Client: Which surface of the target does this nanobody cover?

Consultant: The modelled site on this Actinomycetes NUDIX hydrolase is mostly loops, with some strand and helix. Every structure and binding effect discussed here is inferred by computation, not measured.

Client: I number both chains sequentially, without an antibody scheme.

The target is: MSDERLIATVPAAPWLPHGSHAEAWAGHECLVPDPCIIVRLLLVRHTTRGVEFFCVPTPRGLDLPSLPLSAGSAGVSTTEGVSSLASKTLGRADIEHRCVGYIRNVVPEGDADYPHPKPWAHVPVFVPTKGTEPVCEGSWVSLDDARPELQGRHWLPIVEHHLSTFATR

The starting nanobody is: EVQLVESGGGVVQPGGSLRLSCAASGFILSDEVNYWYRQAAGIERELIASINSAGLIAYVDSVKGRFTISRDNSENTMYLQMNSLRAEDTGLYYCATVLFDGEPSSVVWGQGTLVTVSS

Backbone model:
Amino acid sequence: MSDERLIATVPAAPWLPHGSHAEAWAGHECLVPDPCIIVRLLLVRHTTRGVEFFCVPTPRGLDLPSLPLSAGSAGVSTTEGVSSLASKTLGRADIEHRCVGYIRNVVPEGDADYPHPKPWAHVPVFVPTKGTEPVCEGSWVSLDDARPELQGRHWLPIVEHHLSTFATR
Amino acid sequence: EVQLVESGGGVVQPGGSLRLSCAASGFILSDEVNYWYRQAAGIERELIASINSAGLIAYVDSVKGRFTISRDNSENTMYLQMNSLRAEDTGLYYCATVLFDGEPSSVVWGQGTLVTVSS
Repeated sequence: MSDERLIATVPAAPWLPHGSHAEAWAGHECLVPDPCIIVRLLLVRHTTRGVEFFCVPTPRGLDLPSLPLSAGSAGVSTTEGVSSLASKTLGRADIEHRCVGYIRNVVPEGDADYPHPKPWAHVPVFVPTKGTEPVCEGSWVSLDDARPELQGRHWLPIVEHHLSTFATR
Repeated sequence: EVQLVESGGGVVQPGGSLRLSCAASGFILSDEVNYWYRQAAGIERELIASINSAGLIAYVDSVKGRFTISRDNSENTMYLQMNSLRAEDTGLYYCATVLFDGEPSSVVWGQGTLVTVSS
């Protein structure tokens, strides 16, 4: 059984059409939502100074490893997307992944220029079920060190939720 | 400063071929999700083909086997090869790119290039 719950809302999200909002959902094991427009990976490691997660450089700053999917019925499946992203990020596509959260963009009305599914378009965050190392360029960051740069990222609450499961030790 | 410019449209007979081009400036096409759309008179714009940053390609059923999307990264240009054209393929053809920045709100559209299939 999935255990996701709503953990944040962004009313009038500036990246969405007028009348829209975004939601962040998180859980230990979420049902993979449908349809999806981007997939993300959350890679975690333990160090002597605490828990870190892996970020990649983009022209717009640090982000989680991500792969945009094609829109609509002609698009790339979520499973294909996760495999492709894992190959690029981890050098292997044979590891199972678990959904630990997702962003839901809620667009009840849109104009002809909005390219994604309505009323819902999702961006799930996956964790690998086995430990592995990235093979791509990036940085391991702690929440505390990265927060000033990342606090505007709408996915950050999902990462915070997931990392809180390690603090109970 | 970001721009997409289509070219290659024209008039062809049924069964003919055309190759459309979409040149990008101000950003790198291969970093983004790139689309071809078409719009026939009086109806909404229709997605017909896509290629993402990992090179994964998808088509709608009505063009599978007849149209081929491709991308030349050294020229920052994508193409749509259209074969076995039919009257119902007539319309304005647009390229579009969704700029990936972690938010799905930025779309770059071209101006469109007209394809007319008539005898």

Each candidate mutates the template, meaning the best design so far. What does Y59F/V98I do?

Consultant: It is predicted to bind worse. The binder loses a hydroxyl in CDR2 and gains a methyl group in CDR3. Neither the start nor this candidate is placed reliably on the target, so contacts offer no explanation.

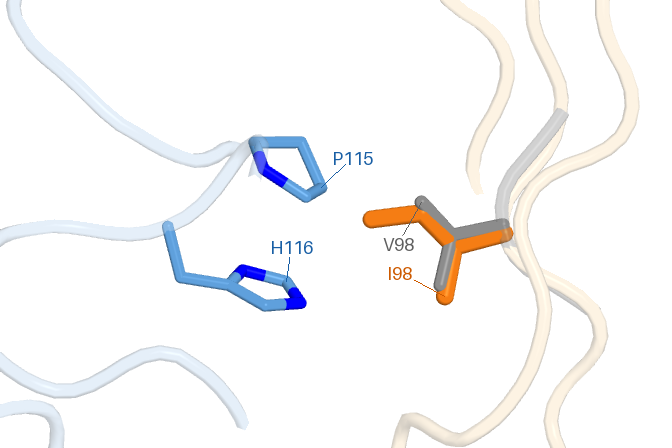
V98I near target P115 and H116, with the old side chain gray, the new one orange and target residues blue. In every panel, a dashed line is a polar contact in that particular model; only those that persist from model to model count as bonds in the text.

Client: And S50N/S53F?

Consultant: That is expected to hurt. Two small CDR2 serines become an amide and an aromatic ring, and the binder's placement remains uncertain.

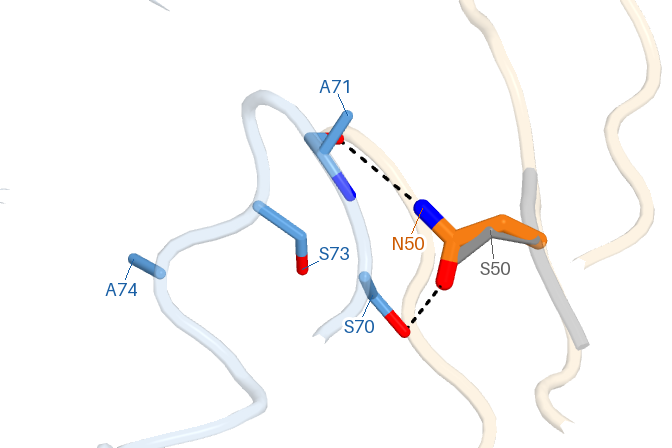
S50N with target S70, A71, S73 and A74.

Client: What about V33Y/D101Q?

Consultant: Predicted binding is worse. CDR1 gains a ring and CDR3 loses a charge, again without trustworthy contacts to interpret.

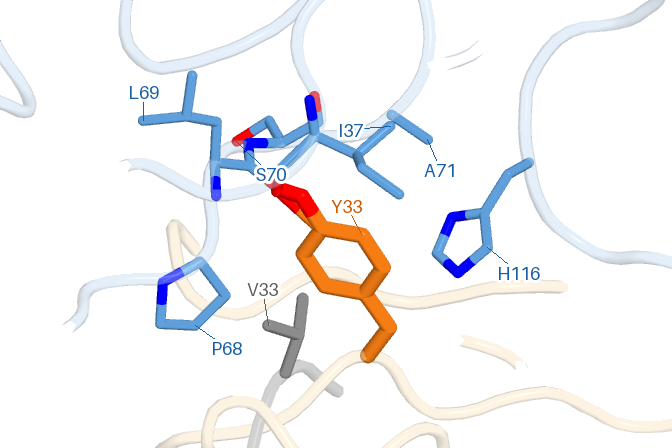
V33Y with target P68, L69 and S70.

Client: How does Y35W/L56F fare?

Consultant: It is expected to hurt. Larger side chains in CDR1 and CDR2 leave the complex unsettled, and the start remains the template.

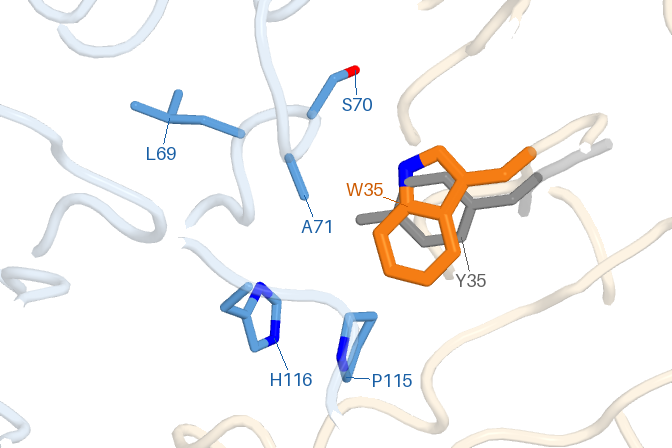
Y35W with target L69, S70 and A71.

Client: And L99Q/D101W, in CDR3?

Consultant: This is predicted to bind far better and becomes the template. A credible complex emerges, with binder W101 against target I38, R60 and P68, while Q99 makes no lasting contact. The broad indole plausibly suits those nonpolar groups and the arginine, but neither mutation is tested alone.

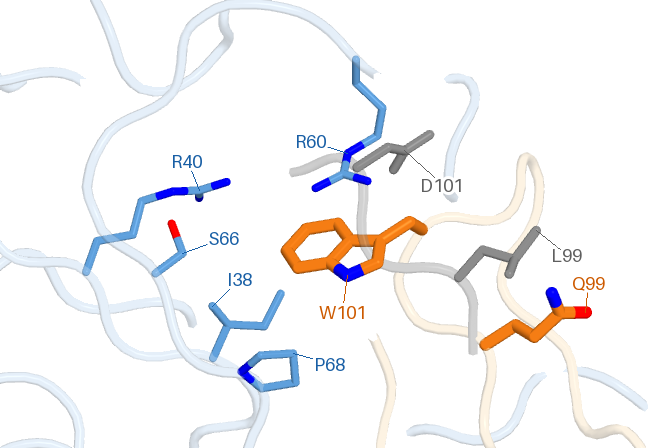
L99Q/D101W with target I38, R60 and P68.

Client: What does E103D do?

Consultant: The modelled interface deteriorates sharply. E103 in CDR3 rests against target P14, and with the shorter acid the binder has no reliable placement. The charge is unchanged, so reach may matter in this template.

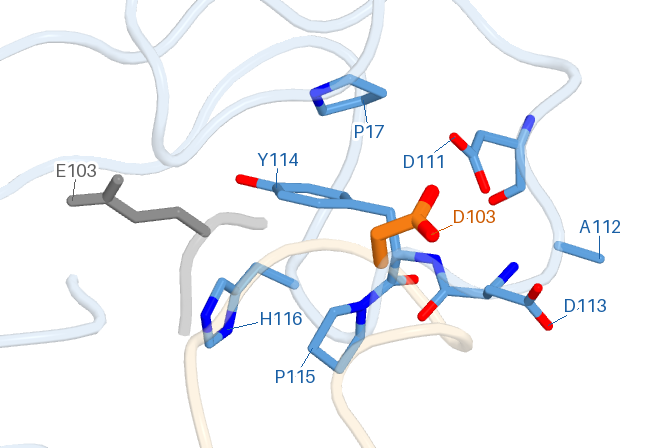
E103D laid onto the earlier design's pose, with target D113, P115 and H116.

Client: What about A54G/V107P?

Consultant: It is predicted to bind far worse. In the template, CDR2's A54 touches target L67 and CDR3's V107 touches target P115. Glycine removes a methyl and proline constrains the backbone, and either could explain why the complex becomes uncertain.

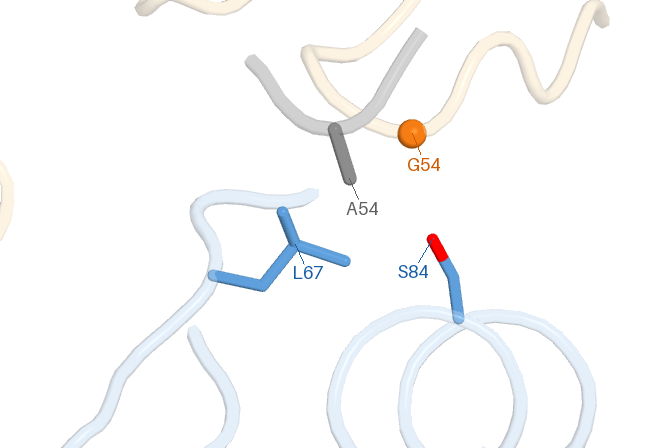
A54G with target L67 and S84.

Client: And Y35L/V98T?

Consultant: That is expected to hurt badly, leaving no dependable arrangement. Binder Y35 lies against target S70 and hydrogen-bonds to the A71 backbone, which a leucine side chain cannot do. Binder V98 meets target P115, a nonpolar ring that probably suits threonine less.

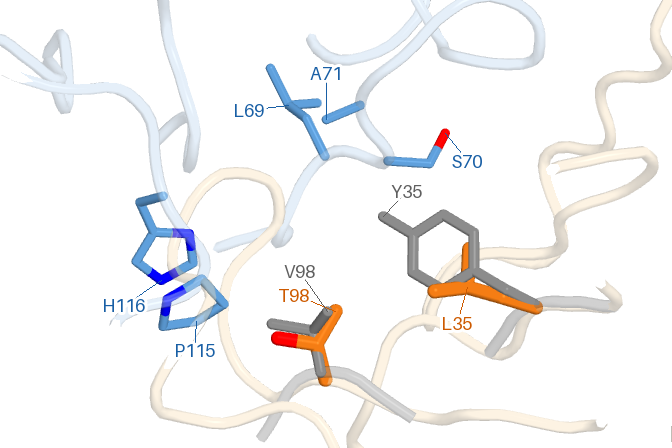
Y35L/V98T laid onto the earlier design's pose, with target S70, A71 and P115.

Client: How does E103D/P104Y fare?

Consultant: The modelled interface improves, giving a new template. Where E103 met target P14, D103 forms a salt bridge with target R40, hydrogen-bonds to H154 and rests against W15 and H154. Binder P104 only grazed target P14, W15 and L16, whereas Y104 sits against P14, W15 and R60.

Elsewhere, binder V33 gains contact with target L69, L56 with S84, and N52 a hydrogen bond to the P68 backbone. Binder Y35 loses its bond to target A71, F100 its contact with I37, and W101 its contact with I38. Since E103D alone is expected to hurt this same template, the tyrosine appears to let the aspartate find its partners. P104Y alone is untested.

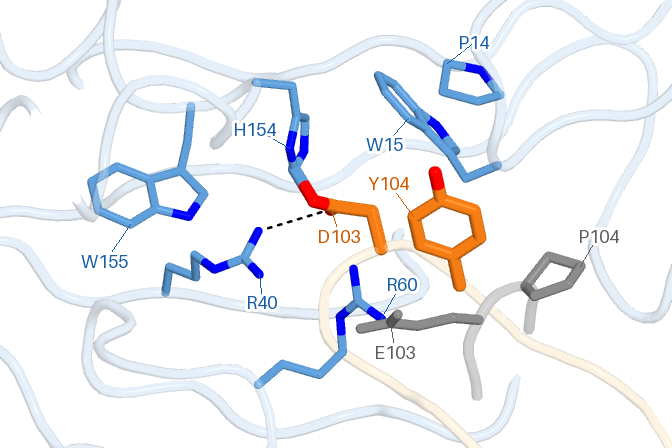
E103D/P104Y, the old binder laid onto the new pose, with target P14, W15, R40, R60 and H154.

Client: What about S50W/S105F?

Consultant: Predicted binding is much worse, with no clear placement. Binder S50 hydrogen-bonds to target S70 and the A74 backbone, and S105 in CDR3 to target H116. The aromatic replacements remove both hydroxyls and may crowd the interface.

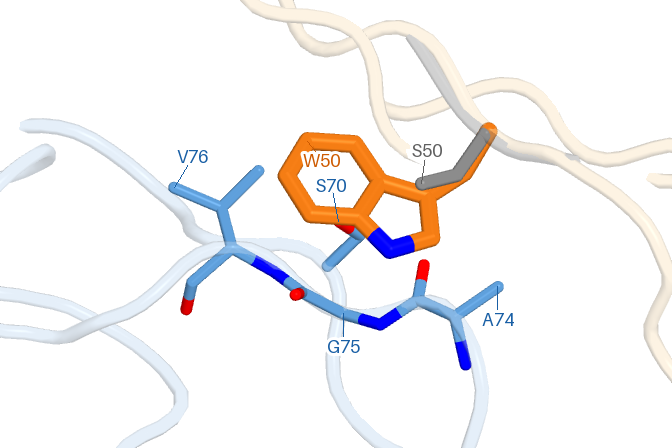
S50W laid onto the earlier design's pose, with target S70, A74, G75 and V76.

Client: And S53R/D103S?

Consultant: The modelled interface deteriorates greatly and loses definition. Serine cannot keep binder D103's salt bridge to target R40. Binder S53 only skims target L67 and P68, but a long, charged arginine there could share the blame.

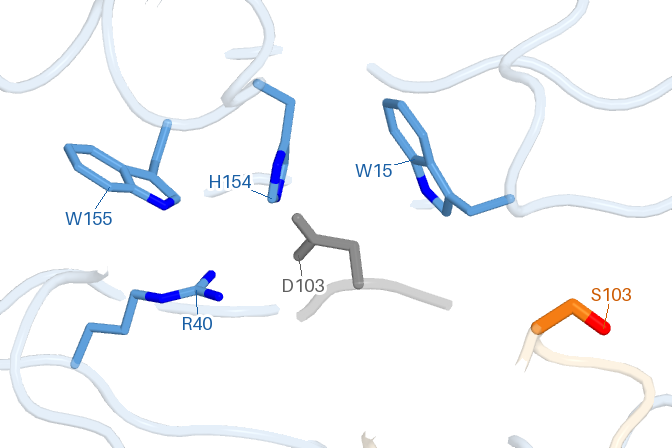
D103S laid onto the earlier design's pose, with target W15, R40 and H154.

Client: What does F100Y/G102D do?

Consultant: It is expected to hurt greatly. Binder F100 nestles among target I38, P68 and H116, while G102 lightly brushes I38, R40, R60, D63 and R153. The candidate has no reliable fit, perhaps because there is little room for a hydroxyl or an acid, despite the nearby arginines.

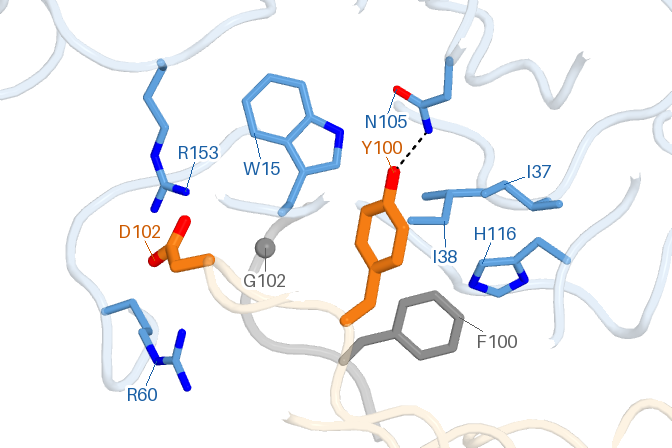
F100Y/G102D with target I38, R60, H116 and R153.

Client: And G55D, in CDR2?

Consultant: It is predicted to bind better and is carried forward. Neither glycine nor aspartate contacts the target consistently. Binder framework residue L47 gains a backbone hydrogen bond to target S73, but the contacts do not show how the mutation would cause that.

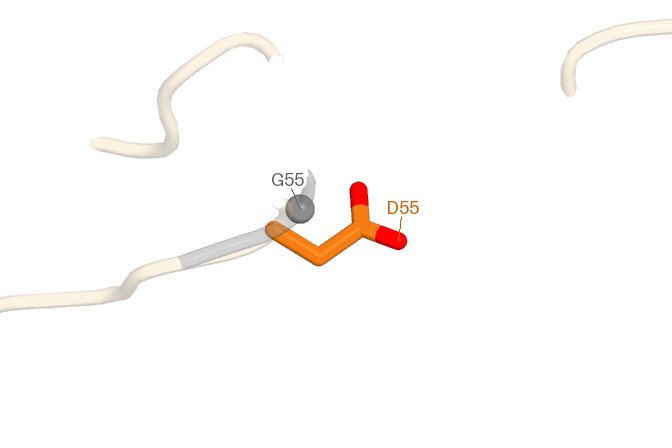
G55D, with no target residue close enough to be drawn.

Client: How does F100Q/Y104R fare?

Consultant: Far worse binding is predicted, and the placement becomes doubtful. The binder gives up one ring against target I38, P68 and H116 and another against P14, W15 and R60. Flexible polar side chains probably cover these patches poorly, and arginine may repel R60.

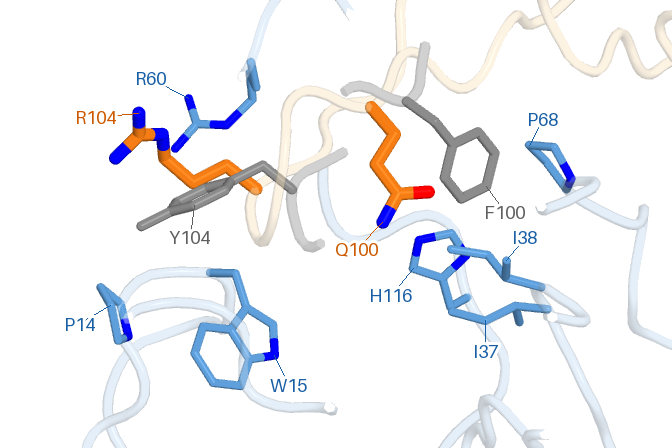
F100Q/Y104R laid onto the earlier design's pose, with target W15, I38, R60 and P68.

Client: What about G102W?

Consultant: The modelled interface deteriorates severely. Binder G102 just reaches target I38, R40, R60 and R153, and with tryptophan no convincing complex forms. Together with the G102D candidate, this suggests a tight space or a backbone shape that needs glycine.

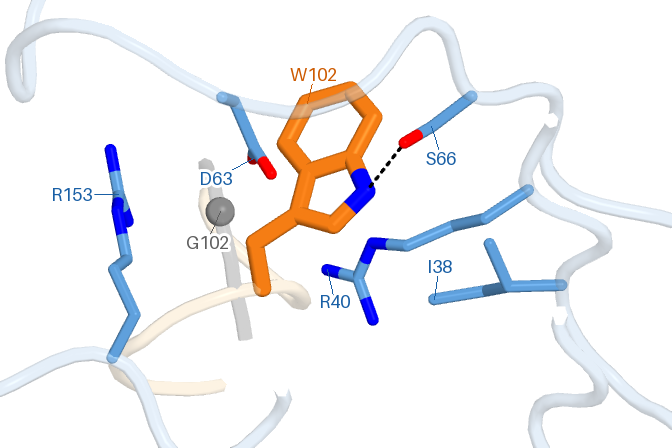
G102W with target I38, R40, D63 and R153.

Client: And Q99I/W101D?

Consultant: That is expected to help, and it is kept. Binder position 99 still has no persistent contact. W101 by now leans only on target R60, and D101 keeps that contact while adding a salt bridge and a hydrogen bond from its own backbone. Charge pairing is a plausible cause, though I99 may contribute. The start also has D101, so its value seems to depend on the surrounding loop.

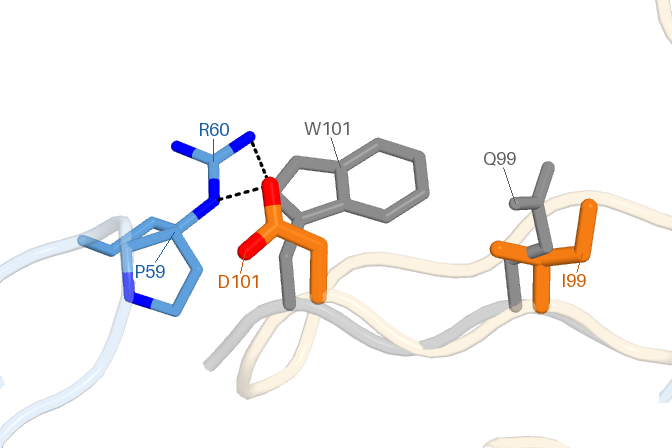
Q99I/W101D with target P59 and R60.

Client: Which design is best overall?

Consultant: The one carrying G55D/L99I/E103D/P104Y relative to the start, which it is predicted to outbind by a wide margin, with a well-defined interface.

Its sequence is: EVQLVESGGGVVQPGGSLRLSCAASGFILSDEVNYWYRQAAGIERELIASINSADLIAYVDSVKGRFTISRDNSENTMYLQMNSLRAEDTGLYYCATVIFDGDYSSVVWGQGTLVTVSS

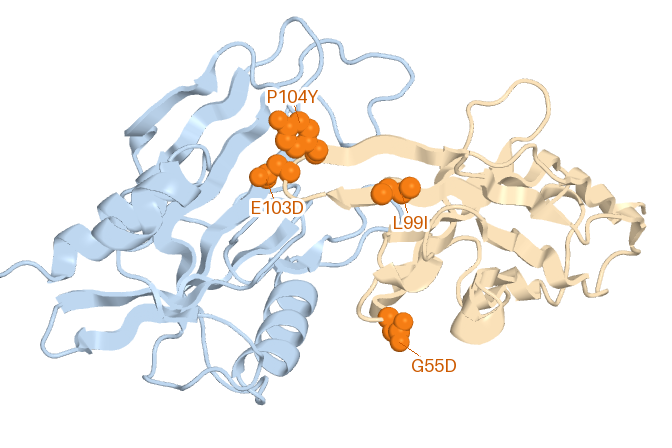
The whole final complex, with the target pale blue, the binder pale orange and side chains that differ from the start as orange spheres.

Client: So what does this target want from a binder?

Consultant: The predictions favor a CDR3 that combines acids with rings. Binder D101 and D103 pair with target R60 and R40, F100 covers I38, P68 and H116, and Y104 covers P14, W15 and R60. Binder V98 and V107 supply nonpolar contact with target P115, and S105 bonds to H116.

Along target L67 to V76, they favor hydrogen-bonding side chains at binder Y35, S50 and N52, with Y35's bond to A71 present again. Aliphatic V33, L47, A54, L56 and A58 complete that surface.

They disfavor bulk at binder 102, aromatics replacing the bonding serines, and losing the CDR3 rings or the acid at 103. Most of those warnings come from paired mutations, so individual blame is uncertain, and positions 101 and 103 suggest judging each side chain together with its neighbours.